# Substitutions in a minibinder for a UPF0235 protein

The starting design is a 64-residue minibinder that lays two helices against its target, the Chloroflexota UPF0235 protein G4O07_05050.

Target: MPDDAGARLNIQVQPGASRNMITRYADGVLHVKIAAPPVRGKANQELVKFLSKVLGVSKSSVIIEKGTTSRRKVVLVEGMKQADAEAILGKQGKMV

Starting design: SEEDLEDFSKFWKELMDRLYGEQAANRESMSPEERASYERLQDYLYENGEEIFEAFLAAKRRRQ

Computed backbone of the complex, before any changes:
């Protein structure tokens, strides 16, 4: 597997919010609110859906690599360069 | 069931609104120790969502 399989994002999730939103992107960590509880995969499904919309990629390109049961996760975004993902996410975080 | 999950989602949202609302309201006055305690609680709740859901269901059945 090549070193550039995609962008890797360190994420910290706040489940059970009223809406999905990025609250902060700092110190290499993306902080997101997710409008779903951490039960029956709901929070994970909603996170994948949200990130796919924000980054403009398919849901199948967004893979939770680590932290399936943790609010601290590593997410792979296949086929996206790290710099491109960070630029998009940095712009979202500044608006909060 | 889907109905039970919807009920739990409302419960969870209210719980998170209270916890995160209190944390946000007190953010500037919180000590590092208080902040760490909130982080531990948030980790616990997230990691134990399934167990909390089962306890929620058991309590709901007792009221019925």
């Amino acid at each position: 597997m090549p070193d550039d399989a995609g962008a890797r994002l360190n994420i910290q999730v706040q489940p059970g919010a009223s809406r999905n939103m990025i609250t902060r992107y700092a110190d290499g960590v993306l902080h997101v609110k997710i409008a779903a509880p951490p039960v029956r995969g709901k929070a994970n499904q909603e996170l994948v859906k949200f990130l796919s919309k924000v980054l403009g990629v398919s849901k199948s390109s967004v893979i939770i690599e680590k932290g399936t049961t943790s609010r601290r996760k590593v997410v792979l975004v296949e086929g996206m360069k790290q710099a491109d993902a960070e630029a998009i996410l940095g712009k979202q975080g500044k608006m909060v | 069931s889907e109905e039970d999950l919807e009920d739990f989602s409302k419960f969870w949202k209210e719980l998170m609104d209270r916890l995160y609302g209190e944390q946000a309201a007190n953010r500037e006055s919180m000590s590092p120790e208080e902040r760490a305690s909130y982080e531990r609680l948030q980790d616990y709740l997230y990691e134990n969502g399934e167990e909390i859901f089962e306890a929620f269901l058991a309590a709901k059945r007792r009221r019925q």

Helix 1 lies along the target's Pro15 and Pro37, while helix 2 reaches its Arg40, Arg71 and Arg72. All structures and binding outcomes here are predictions, with no measurements behind them. Each variant alters the working design, the best binder so far.

## Glutamine 23 to methionine, glutamine 42 to glycine

Gln23 has no steady target contact, and Gln42 rests against target Arg71. What follows from replacing both?

Prediction: The pair is computed to be neutral and is not kept. Gly42 only grazes target Arg71, suggesting that this packing is dispensable.

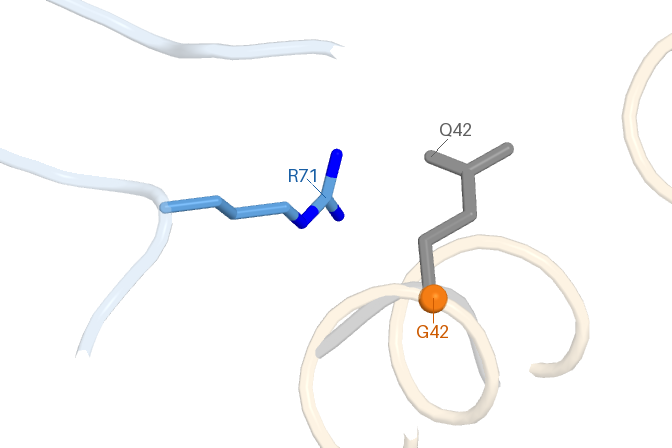
Glutamine 42 to glycine beside target Arg71, with the old side chain gray, the new orange and target residues blue. These views use one predicted model apiece and draw its polar contacts as dashes; the discussion ignores those that don't recur across predictions.

## Glutamate 39 to glutamine, glycine 49 to valine

Glu39 forms salt bridges with target Arg71 and Arg72; Gly49 skims target Pro38 and Val39. How does this variant fare?

Prediction: It is computed to be strongly unfavorable, with no reliable placement on the target. Lost charge or crowding by valine could be responsible.

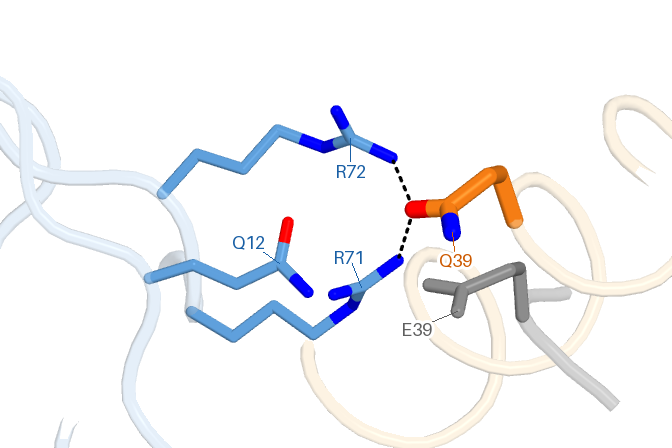
Glutamate 39 to glutamine near target Gln12, Arg71 and Arg72.

## Aspartate 43 to asparagine, glycine 49 to alanine

Asp43 pairs with the same two arginines, while Gly49 scarcely meets the target. What do these substitutions do?

Prediction: Their effect is computed to be neutral, so the working design stands. Asn43 hydrogen-bonds to target Arg71 and Ala49 meets target Pro38, perhaps offsetting the loss of Asp43's salt bridges and binder Glu39's backbone hydrogen bond.

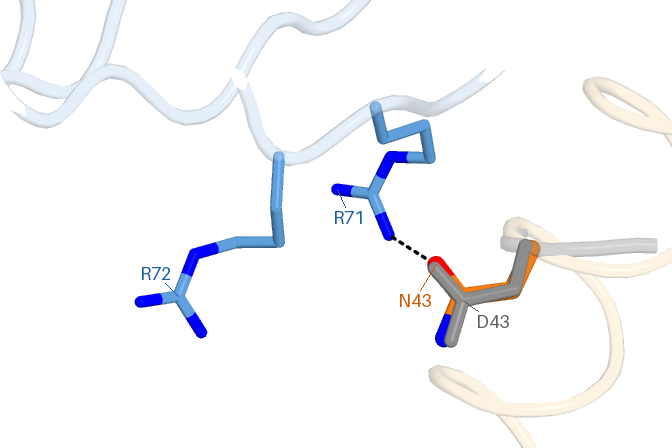
Aspartate 43 to asparagine beside target Arg71 and Arg72.

## Phenylalanine 8 to tryptophan, methionine 16 to leucine, glutamate 54 to tyrosine

Phe8 covers target Pro37 and Val39, Met16 touches target Pro15, and Glu54 pairs with target Arg40. What if all three change?

Prediction: The combination is computed to be highly unfavorable. No dependable complex emerges, leaving the cause unresolved.

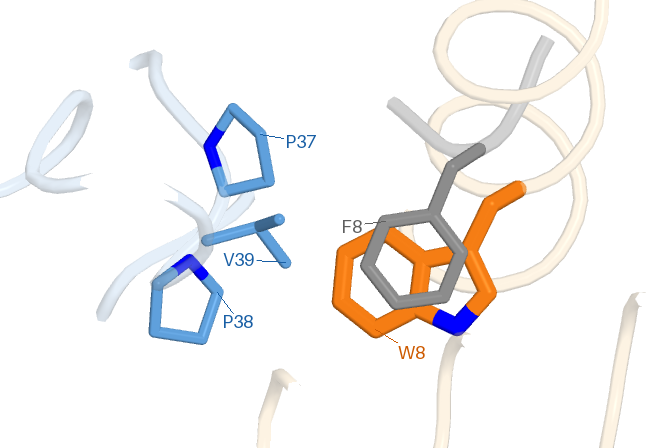
Phenylalanine 8 to tryptophan near target Pro37, Pro38 and Val39.

## Glutamine 42 to glutamate, glycine 49 to glutamine

Gln42 touches target Arg71, and Gly49 lies near target Pro38. What comes of adding charge and bulk?

Prediction: This is computed to be strongly unfavorable, and the binder's placement is uncertain. As with valine, position 49 may lack room, though Glu42 could contribute.

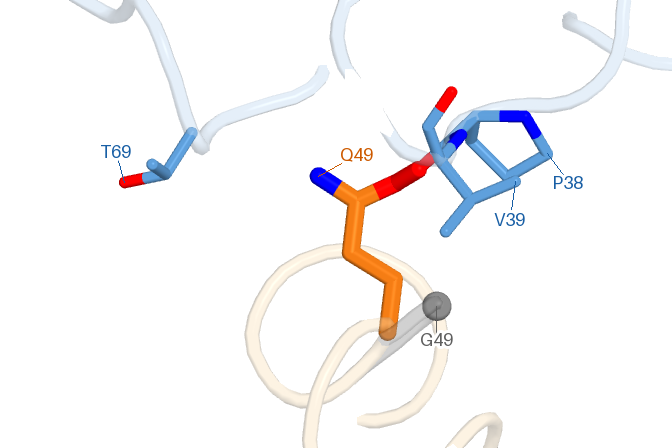
Glycine 49 to glutamine near target Pro38, Val39 and Thr69.

## Tryptophan 12 to tyrosine, glutamate 28 to alanine, glutamine 42 to glycine

Trp12 sits on target Pro15, Pro37 and Pro38, Glu28 has no lasting target contact, and Gln42 meets target Arg71. How does the variant compare?

Prediction: Computed to be favorable, it becomes the working design. Tyr12 retains all three prolines and adds target Gly16, while Gly42 largely releases target Arg71. The smaller ring may fit better, but its contribution is not isolated.

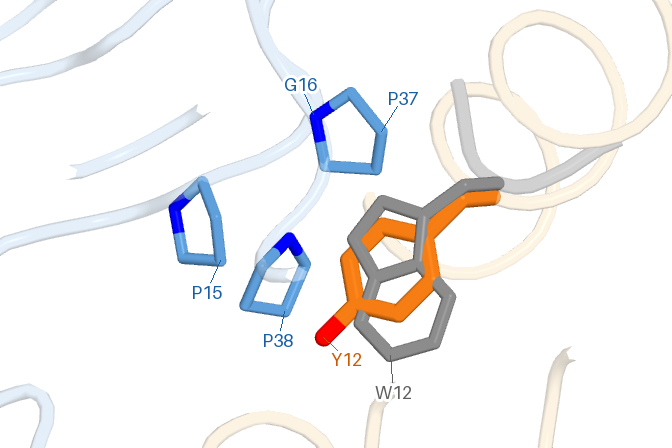
Tryptophan 12 to tyrosine among target Pro15, Gly16, Pro37 and Pro38.

## Phenylalanine 8 to aspartate, lysine 13 to arginine

Phe8 contacts target Pro37 and Val39; Lys13 lies along target Gly16 and Ser18. What is the effect?

Prediction: The variant is computed to be very unfavorable and cannot be confidently positioned. Aspartate probably suits this nonpolar patch poorly, although Arg13 may share responsibility.

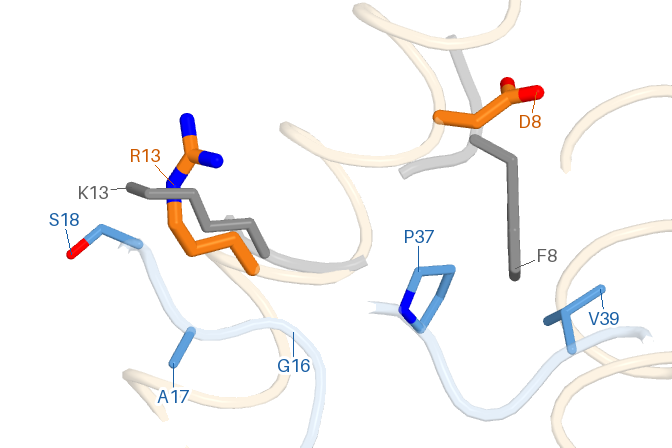
Lysine 13 to arginine and phenylalanine 8 to aspartate near target Ser18, Pro37 and Val39.

## Tyrosine 46 to lysine, glutamate 47 to asparagine

Tyr46 nestles among target Val13, Pro15, Pro38 and Thr69 through Arg71, hydrogen-bonding to target Asn44 and Lys73. Glu47 brushes target Thr69 and Ser70. What happens on replacing them?

Prediction: The result is computed to be strongly unfavorable, without a reliable binding arrangement. Lysine likely cannot fill the ring's place, and it brings positive charge to an already basic surface.

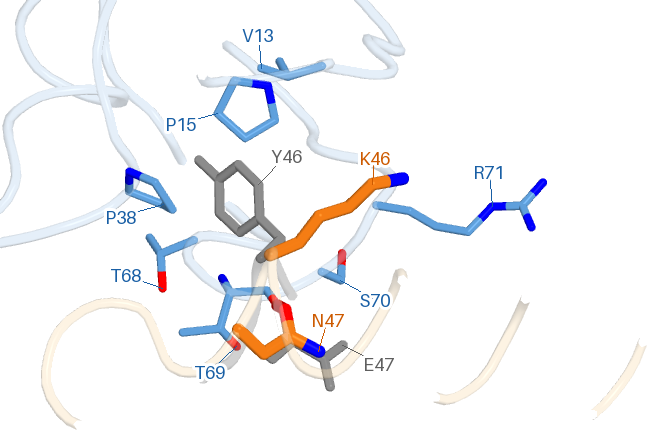
Tyrosine 46 to lysine and glutamate 47 to asparagine near target Pro15, Pro38 and Thr69.

## Tyrosine 20 to phenylalanine, aspartate 43 to asparagine

Tyr20 leans on target Gln14, and Asp43 bridges target Arg71 and Arg72. What does removing a hydroxyl and a charge do?

Prediction: The change is computed to be neutral and is set aside. Phe20 barely reaches target Gln14, and binder Glu39 loses its bridge to target Arg72. Asn43's hydrogen bond to target Arg71 may again compensate.

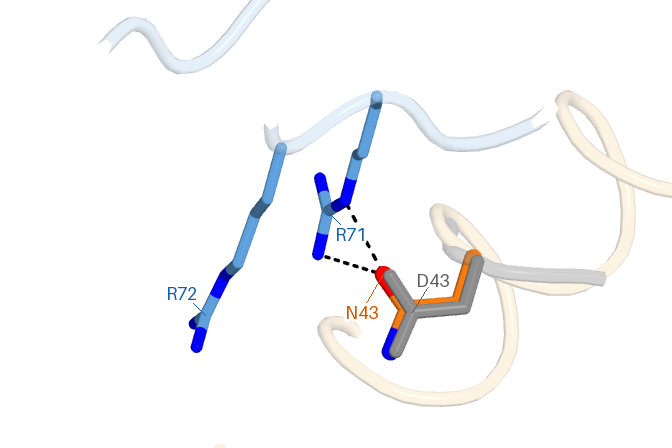
Aspartate 43 to asparagine facing target Arg71 and Arg72.

## Glutamate 47 to isoleucine, glutamate 50 to valine

Glu47 makes only glancing contact. Glu50 touches target Val39 and holds target Arg40 through a salt bridge and a hydrogen bond to its backbone. How do nonpolar replacements fare?

Prediction: They are computed to be highly unfavorable. Both hardly reach the target, and losing the hold on its Arg40 is the likeliest cause.

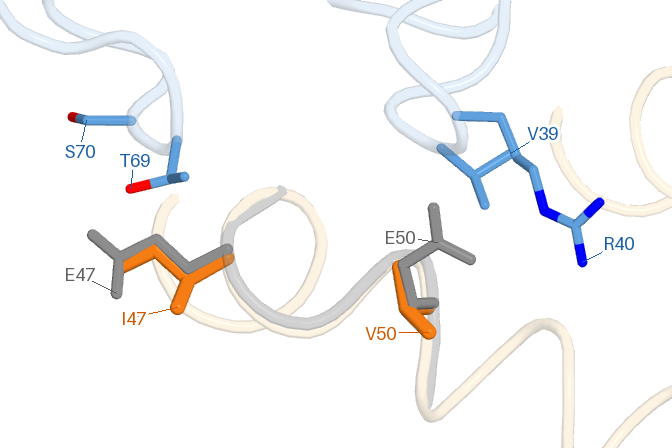
Glutamate 50 to valine and glutamate 47 to isoleucine near target Val39, Arg40 and Thr69.

## Tyrosine 46 to phenylalanine, glycine 49 to alanine

Tyr46 combines broad packing with hydrogen bonds, while Gly49 skims target Pro38. What results?

Prediction: Computed to be neutral, this variant is not adopted. Phe46 preserves the packing without the hydrogen bonds, Ala49 meets target Pro38, and binder Tyr12 loses target Gly16. The ring seems to matter more than its hydroxyl.

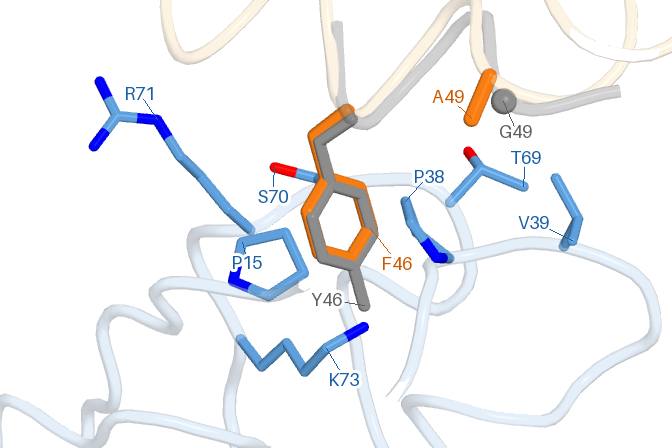
Tyrosine 46 to phenylalanine and glycine 49 to alanine near target Pro15, Pro38 and Lys73.

## Tyrosine 12 to alanine, tyrosine 20 to isoleucine

Tyr12 spans the target's proline cluster, and Tyr20 meets target Gln14. What if both rings go?

Prediction: Their removal is computed to be strongly unfavorable. Ala12 only grazes target Pro38, and binder Glu39 and Glu50 each lose a salt bridge. Ile20 contacts target Gln14 and Arg71, so the uncovered prolines seem the greater problem.

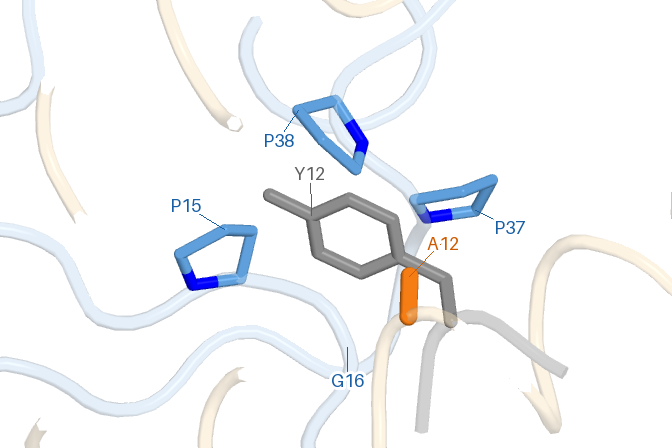
Tyrosine 12 to alanine beside target Pro15, Gly16, Pro37 and Pro38.

## Leucine 5 to glutamate, phenylalanine 53 to leucine

Leu5 touches target Val39 and Lys42; Phe53 rests on target Val39 and Arg40. How does this pair compare?

Prediction: It is computed to be favorable, and both substitutions carry forward. Glu5 forms a salt bridge with target Lys42, while Leu53 keeps phenylalanine's partners. The charge pairing plausibly helps, though neither substitution is tested alone.

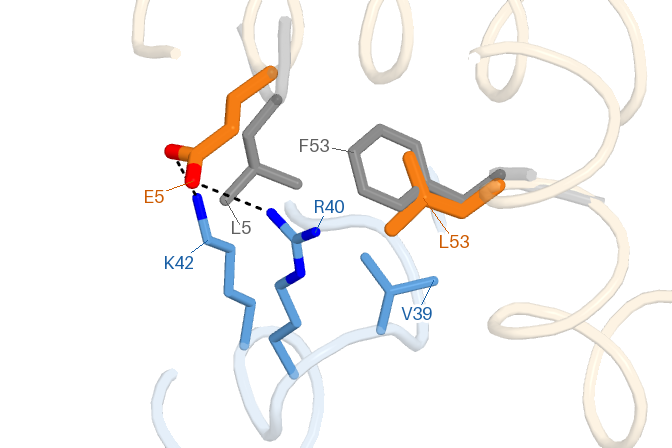
Phenylalanine 53 to leucine and leucine 5 to glutamate near target Val39, Arg40 and Lys42.

## Glutamate 5 to tryptophan, tyrosine 20 to aspartate, glycine 49 to lysine

Glu5 pairs with target Lys42, Tyr20 touches target Gln14, and Gly49 borders target Pro38. What do these substitutions bring?

Prediction: Together they are computed to be very unfavorable. Trp5 and Lys49 both contact target Val39, and Asp20 bridges to target Lys33. Those gains apparently cannot replace the lost bridge to target Lys42 and lost packing elsewhere on target Val13, Pro15 and Pro37.

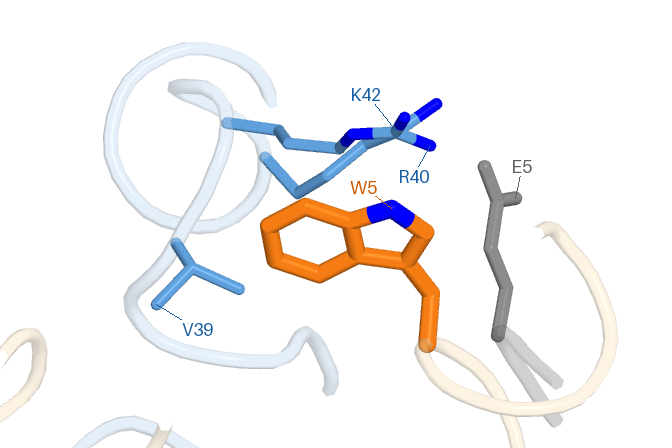
Glutamate 5 to tryptophan near target Val39, Arg40 and Lys42.

## Leucine 19 to phenylalanine, leucine 41 to methionine

Neither leucine steadily contacts the target. What does replacing them do?

Prediction: The pair is computed to be favorable and joins the working design. Neither new residue engages the target, but binder Tyr20 gains a hydrogen bond to target Arg71. Repacking within the binder is a possible explanation.

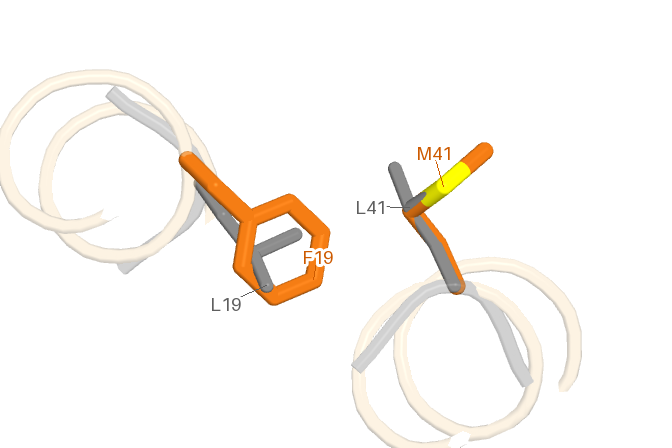
Leucine 19 to phenylalanine and leucine 41 to methionine, with no target residue close enough to draw.

## Glutamate 5 to leucine, glutamate 47 to aspartate, glutamate 50 to tyrosine

Glu5 now bridges target Arg40 and Lys42, Glu47 brushes target Thr69, and Glu50 hydrogen-bonds to target Arg40's backbone. What follows?

Prediction: This variant is computed to be unfavorable. All three new side chains make only faint contact, so the lost polar interactions probably account for it.

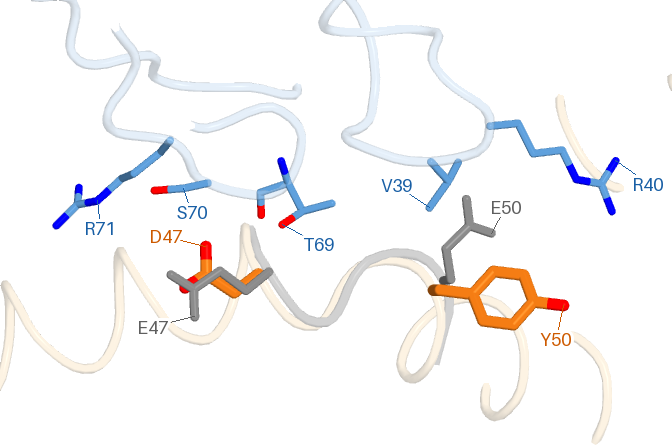
Glutamate 50 to tyrosine and glutamate 47 to aspartate near target Val39, Arg40 and Thr69.

## Tyrosine 12 to methionine, lysine 13 to phenylalanine

Tyr12 covers the target's prolines, and Lys13 meets target Gly16 and Ser18. What if the aromatic ring moves one position along?

Prediction: The move is computed to be strongly unfavorable. Phe13 finds new contacts, including target Gln14 and Lys33, but Met12 scarcely reaches target Pro38, and binder Glu5 loses its bridge to target Arg40. Uncovering the prolines again appears costly.

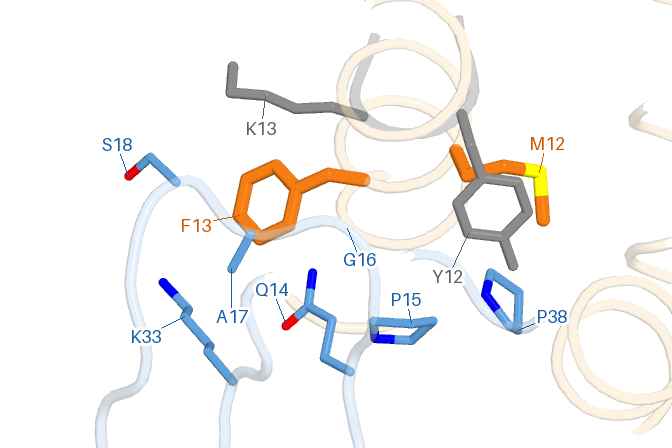
Lysine 13 to phenylalanine and tyrosine 12 to methionine near target Gln14, Gly16, Lys33 and Pro38.

## What this target wants from a binder

The best design carries Glu5, Tyr12, Phe19, Ala28, Met41, Gly42 and Leu53, and is computed to be far more favorable than the start.

Final design: SEEDEEDFSKFYKELMDRFYGEQAANRASMSPEERASYERMGDYLYENGEEILEAFLAAKRRRQ

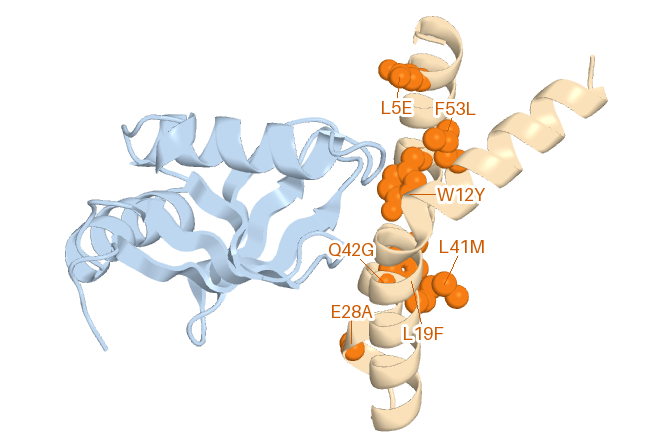
The final complex, with the target pale blue, the binder pale orange and side chains that differ from the start as orange spheres.

The predictions favor aromatic rings at binder positions 12 and 46 against the target's prolines, supported by nonpolar Phe8, Met16 and Leu53. Around these, they favor glutamates at 5 and 50 facing target Lys42 and Arg40, and at 39 facing target Arg71 and Arg72. Binder position 43 accepts aspartate or asparagine, and 49 glycine or alanine.

They disfavor variants that enlarge 49 further, remove the ring at 12 or 46, put charge at 8, or give up those glutamates. Because the substitutions come in groups, each preference remains an inference.